The binder covers a patch of helices, strands and loops on a bacterial DUF6883 domain-containing protein. The patch is rich in lysine, with tyrosines and small clusters of hydrophobic side chains set among the charges.

Target sequence: MYSIISTQNSCHEPMAFLAQDAIIAEEKLTKYLLVPLPKDDKSKFLARAGYTLDNWQQLEQDLRTQVLTQPAEQIEITRYGQKYAIRACLRGINGVELNILTIWIVANNTTKFVTLVPDQGGNL

Starting binder, 74 residues: QRRRLLRKFRELAKMAESNDPATQREFGQRFTELMNELAEIGFDEKLVREARDDAFLDIDAGREEFRRLFKAFQ

The binder's third helix lies across this surface, reaching from target K39 and D40 past Y32 to Y80 and K112. Its fourth helix meets the target loop carrying R79 and Y80, and its second touches target P38. Every structure and binding verdict here is computed, not measured.

Is the E65→W variant predicted to bind the target more strongly than the starting design?

Prediction: No, it appears to bind much more weakly. In the fourth helix, binder E65 forms a salt bridge with target R79 and both rests against and hydrogen-bonds to target Y80. Tryptophan removes the charge and adds bulk, either of which could hurt, and the candidate cannot be placed reliably on the target.

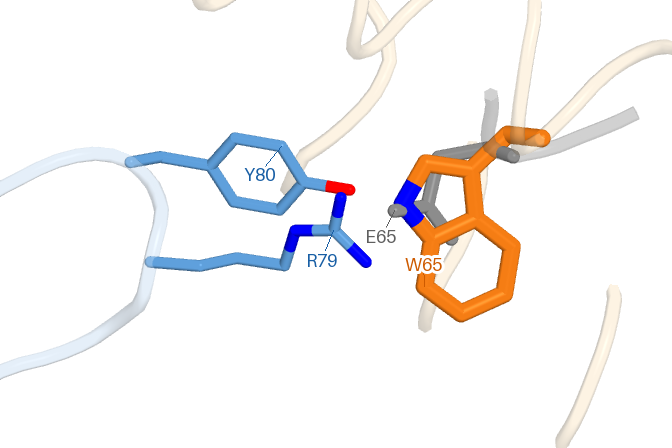
The E65→W swap, with the old side chain in gray, the new one in orange and target R79 and Y80 in blue. These views use one predicted model apiece and draw its polar contacts as dashes; the text follows the consensus of the predictions, so the two can differ.

With R52→K and E64→K, does the binder become less sticky toward the target?

Prediction: Yes, less sticky. Binder R52, in the third helix, lies against target Y32 and L37 and hydrogen-bonds to the backbone of target K39. The shorter lysine keeps only Y32 of these and adds a backbone hydrogen bond with target K28. Binder position 64 touches target Y80 before and after, but now brings positive charge toward a basic surface. Either swap could be responsible.

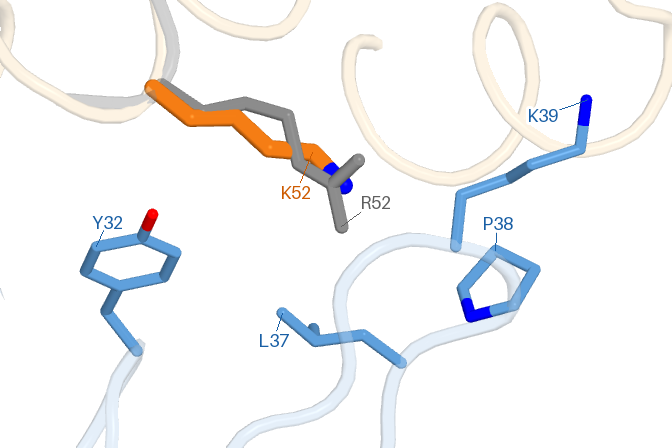
The R52→K swap beside target Y32, L37, P38 and K39.

Is the candidate with D53→A and E64→R a stronger binder than the running best?

Prediction: No, far weaker. Binder D53, in the third helix, hydrogen-bonds to target Y32, touches T115 and makes a backbone hydrogen bond with K28, while binder E64 leans on target Y80. No dependable bound arrangement emerges after the swaps. Losing both acids may suit this basic patch poorly, but their effects cannot be separated.

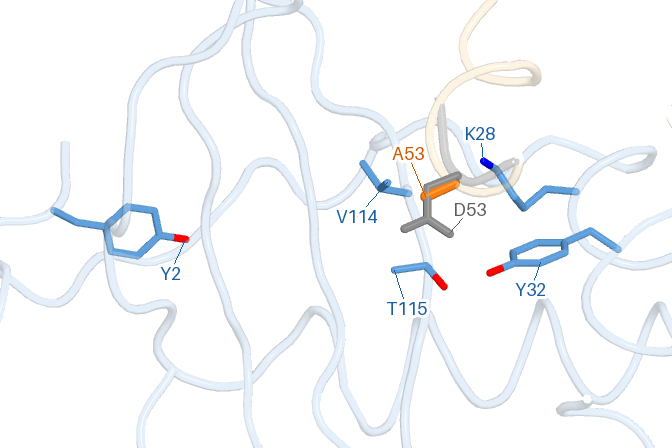
The D53→A swap among target K28, Y32, V114 and T115.

Would E65→Q leave the binder holding the target any differently from the running best?

Prediction: Yes, much more weakly. Glutamine keeps the hydrogen bond to target Y80 but cannot form the salt bridge with R79. Binder D58 also loses its salt bridge with target K112, and binder R68 parts from target R79, although binder E64 gains a hydrogen bond to Y80. Since glutamine nearly matches glutamate in size, the missing charge is the likely cause.

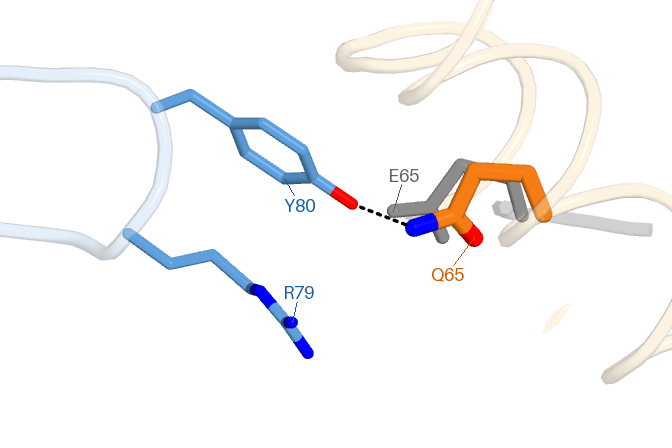
The E65→Q swap beside target R79 and Y80.

Is the candidate with R49→E and A61→L predicted to bind more strongly?

Prediction: No, it appears to bind far more weakly, with no trustworthy placement on the target. Binder R49, in the third helix, pairs with target D40, so glutamate there would face a like charge. Binder A61, in the fourth helix, sits against target Y80, where leucine may not fit. Either swap or both could account for the loss.

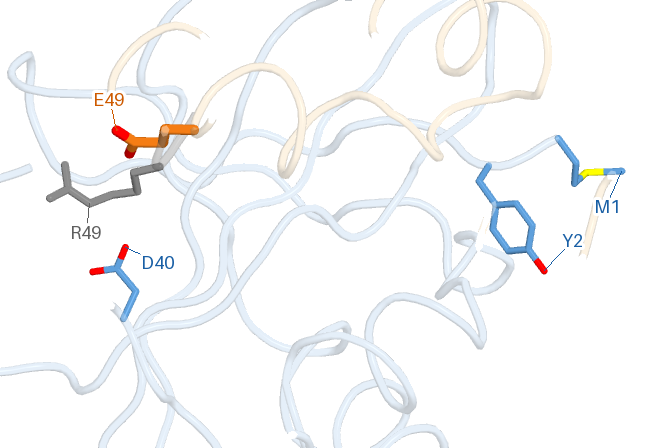
The R49→E swap near target M1, Y2 and D40.

With D53→W, does the binder become less sticky toward the target?

Prediction: Yes, less sticky. Tryptophan preserves the aspartate's contacts with target K28, Y32 and T115 and also reaches V114, while binder F56 loses touch with target E27. The ring is accommodated, but its added surface may not repay the lost charge and the disturbance nearby.

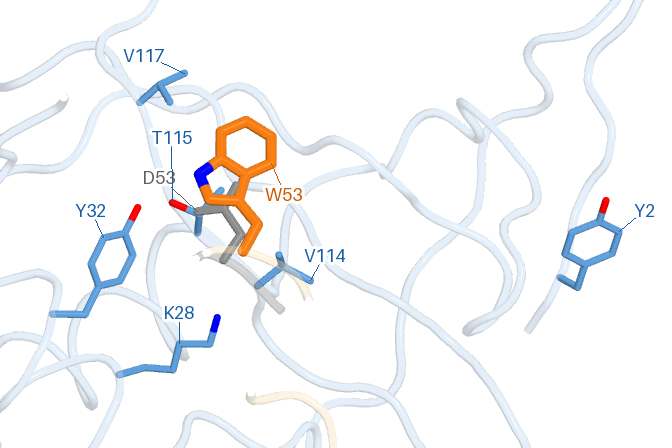
The D53→W swap among target K28, Y32, V114 and T115.

Is the L57→E variant a stronger binder than the running best?

Prediction: No, much weaker. At the end of the third helix, binder L57 nestles against target Y80 and K112 and shares a backbone hydrogen bond with the latter. With glutamate, no convincing complex forms. Even beside a lysine, this spot seems to need a nonpolar side chain, perhaps because shielding a carboxylate from water is costly.

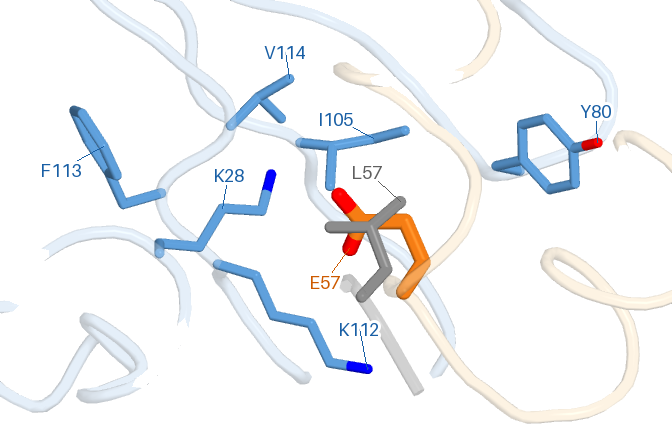
The L57→E swap among target Y80, I105, K112 and V114.

Would R49→M together with R52→M make the binder hold the target any differently?

Prediction: Yes, far more weakly. Methionine can reproduce neither the salt bridge from binder R49 to target D40 nor an arginine side chain's hydrogen bonding, and binder R52 bonds to the backbone of target K39. It might still cover target Y32 and L37, but the candidate's placement is too uncertain to tell, and neither swap is tested alone.

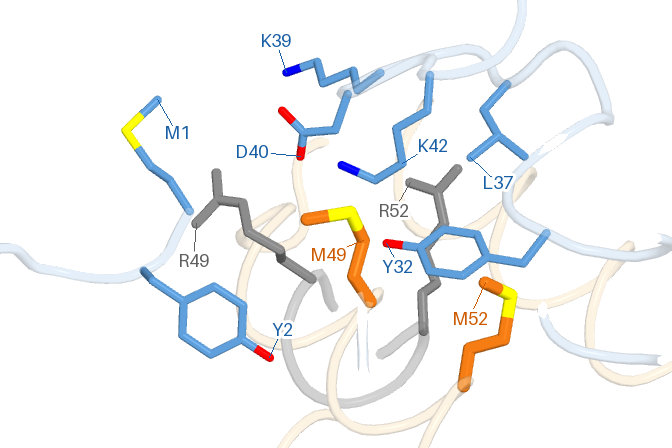
The R52→M and R49→M swaps, laid onto the earlier design's pose, near target Y32, L37, K39 and D40.

Is the E65→R variant predicted to bind the target more strongly?

Prediction: No, it appears to bind much more weakly and finds no reliable position. Arginine would put a positive charge where binder E65 pairs with target R79 and hydrogen-bonds to Y80. Together with the tryptophan and glutamine results, this suggests that the position needs an acid.

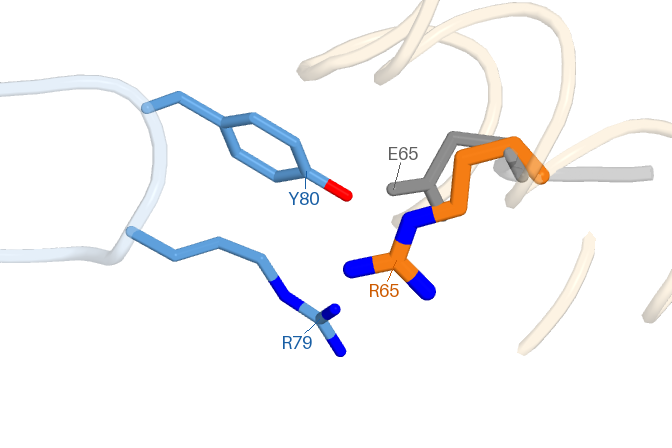
The E65→R swap beside target R79 and Y80.

With D53→E, does the binder become less sticky toward the target?

Prediction: No, it becomes stickier, and this candidate replaces the starting design as the running best. Glutamate retains the backbone hydrogen bond with target K28 and the contact with T115, but gives up the hydrogen bond to Y32. The contacts do not explain the gain. Possibly the longer side chain places its charge better among the target's lysines.

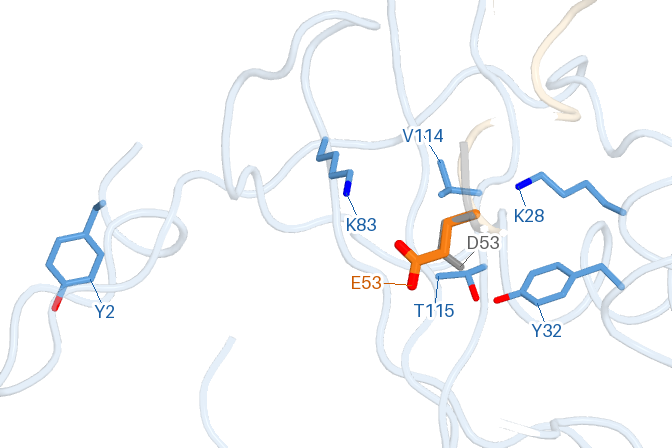
The D53→E swap among target K28, Y32, K83 and T115.

Is the candidate that adds A61→M a stronger binder than the running best?

Prediction: No, weaker. Methionine touches target Y80 as alanine does, but binder L57 loses its own contact with that ring. A larger side chain at binder position 61 seems to come at its neighbor's expense.

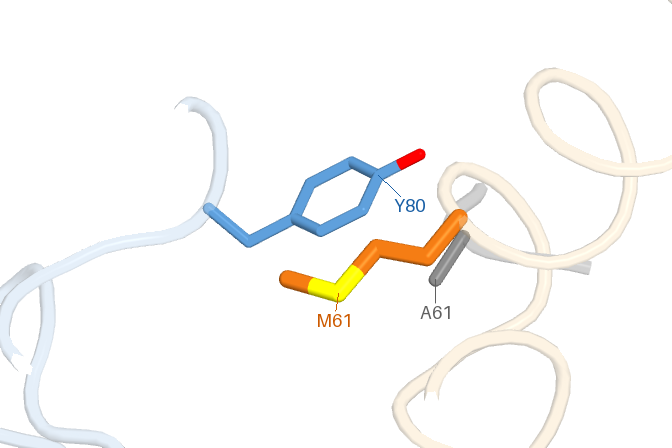
The A61→M swap beside target Y80.

Would A61→L leave the binder holding the target any differently from the running best?

Prediction: Yes, much more weakly. Alanine's contact with target Y80 gives way to a complex with no well-defined arrangement. Branched leucine may be harder to fit than flexible methionine. This swap could therefore have been enough to sink the earlier candidate that paired it with R49→E, leaving the effect of that charge reversal unknown.

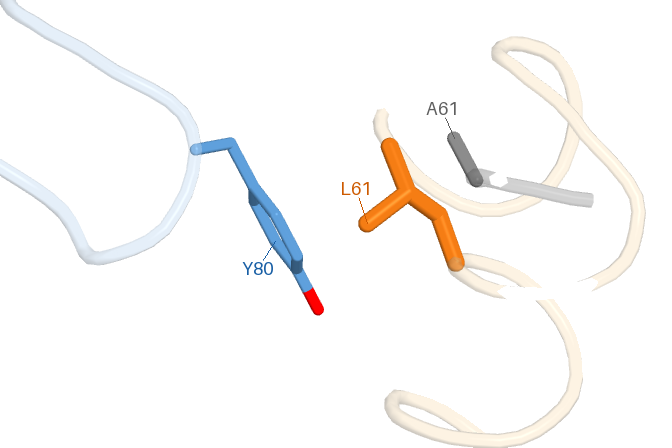
The A61→L swap beside target Y80.

Is the E65→D variant predicted to bind the target more strongly?

Prediction: No, it appears to bind more weakly. In the running best, binder E65 touches and hydrogen-bonds to target Y80, whereas aspartate makes no lasting contact. Binder R52 also slips from target Y32 and binder L57 from target Y80, although binder A55 gains a backbone hydrogen bond with target K28. The charge is unchanged, so reach appears to matter too.

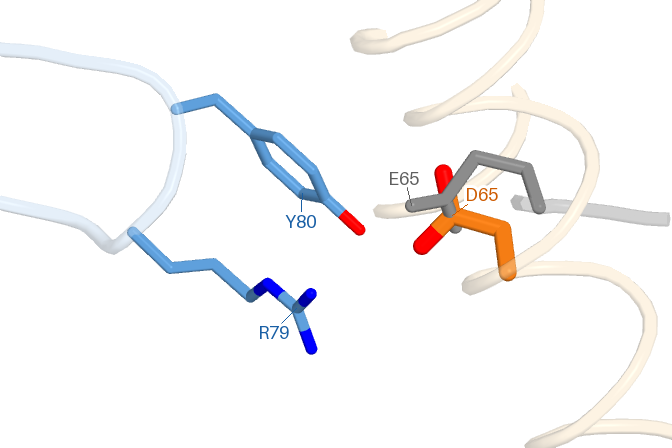
The E65→D swap beside target R79 and Y80.

With A39→I and E53→F, does the binder become less sticky toward the target?

Prediction: Yes, far less sticky, with no credible bound arrangement. Binder A39, in the second helix, rests on target P38, and binder E53 meets target K28 and T115. Both swaps add bulk, and one removes an acid. Since the even larger tryptophan can be accommodated at position 53, the size of phenylalanine alone is a doubtful explanation.

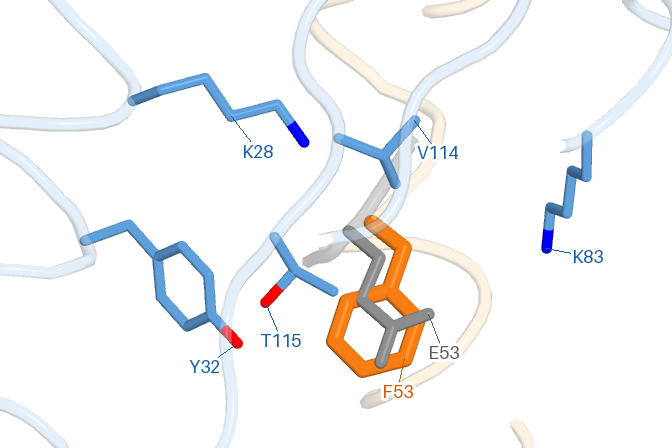
The E53→F swap among target K28, Y32, K83 and T115.

Is the candidate with Q29→E and D54→Y a stronger binder than the running best?

Prediction: Yes, stronger, and both swaps join D53→E in the running best. In the second helix, binder Q29 only grazes target K31, while glutamate forms a salt bridge with it. In the third, binder D54 touches just target Y80 at this stage, while tyrosine spreads across R79, Y80, I105 and V114. Binder E50 also gains a salt bridge with target R79, and binder E64 settles against target Y80. Charge pairing and hydrophobic burial could both help, so neither swap gets sole credit.

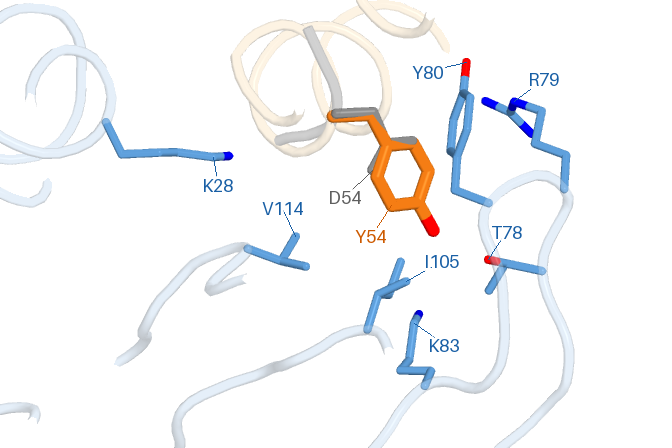
The D54→Y swap among target R79, Y80, I105 and V114.

Would R52→F leave the binder holding the target any differently from the running best?

Prediction: Yes, more strongly, and the swap is kept. Phenylalanine lies against target Y32 and L37 as arginine does, and its ring plausibly suits these aromatic and aliphatic partners better. The surroundings shift too: binder T32 now meets target K31, and binder E45 leans on target K39. Binder N36 and E40 leave target P38, and the salt bridge from binder E29 to target K31 disappears.

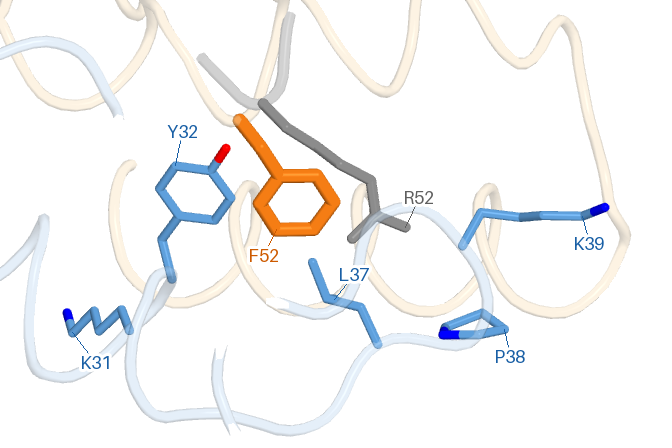
The R52→F swap beside target K31, Y32, L37 and K39.

This candidate is the overall best. It carries Q29→E, R52→F, D53→E and D54→Y, and is predicted to bind far more strongly than the starting design.

Final binder: QRRRLLRKFRELAKMAESNDPATQREFGERFTELMNELAEIGFDEKLVREAFEYAFLDIDAGREEFRRLFKAFQ

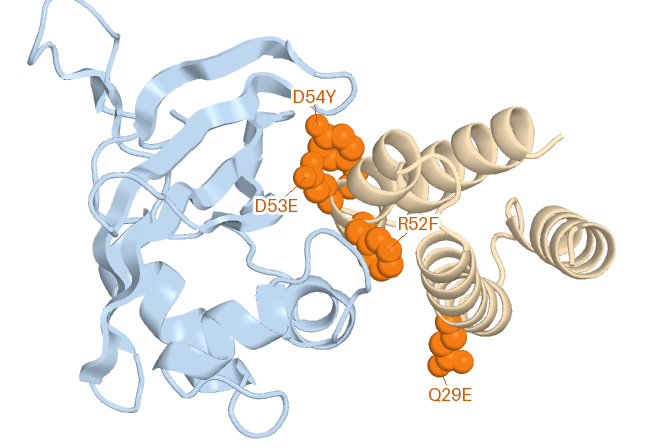
The whole final complex, with the target in pale blue, the binder in pale orange and the side chains that differ from the start as orange spheres.

Against this target, the predictions favor a third helix with nonpolar contacts flanked by acids. They favor phenylalanine at binder position 52 against target Y32 and L37, leucine at 57 against target Y80 and K112, and glutamate over aspartate or tryptophan at 53. Tyrosine at 54, reaching target I105 and V114, also looks useful, though it is tested only alongside Q29→E. Binder F56 covers target E27, K28 and K31, and binder E45, R49, E50 and D58 pair with target K39, D40, R79 and K112 respectively, but no swap isolates their value.

In the fourth helix, the predictions favor a small alanine at binder position 61 against target Y80 and a glutamate at 65, with both the charge and the length to engage target R79 and Y80. They argue against adding bulk at 61, putting an acid at 57, and shortening, neutralizing or reversing the acid at 65.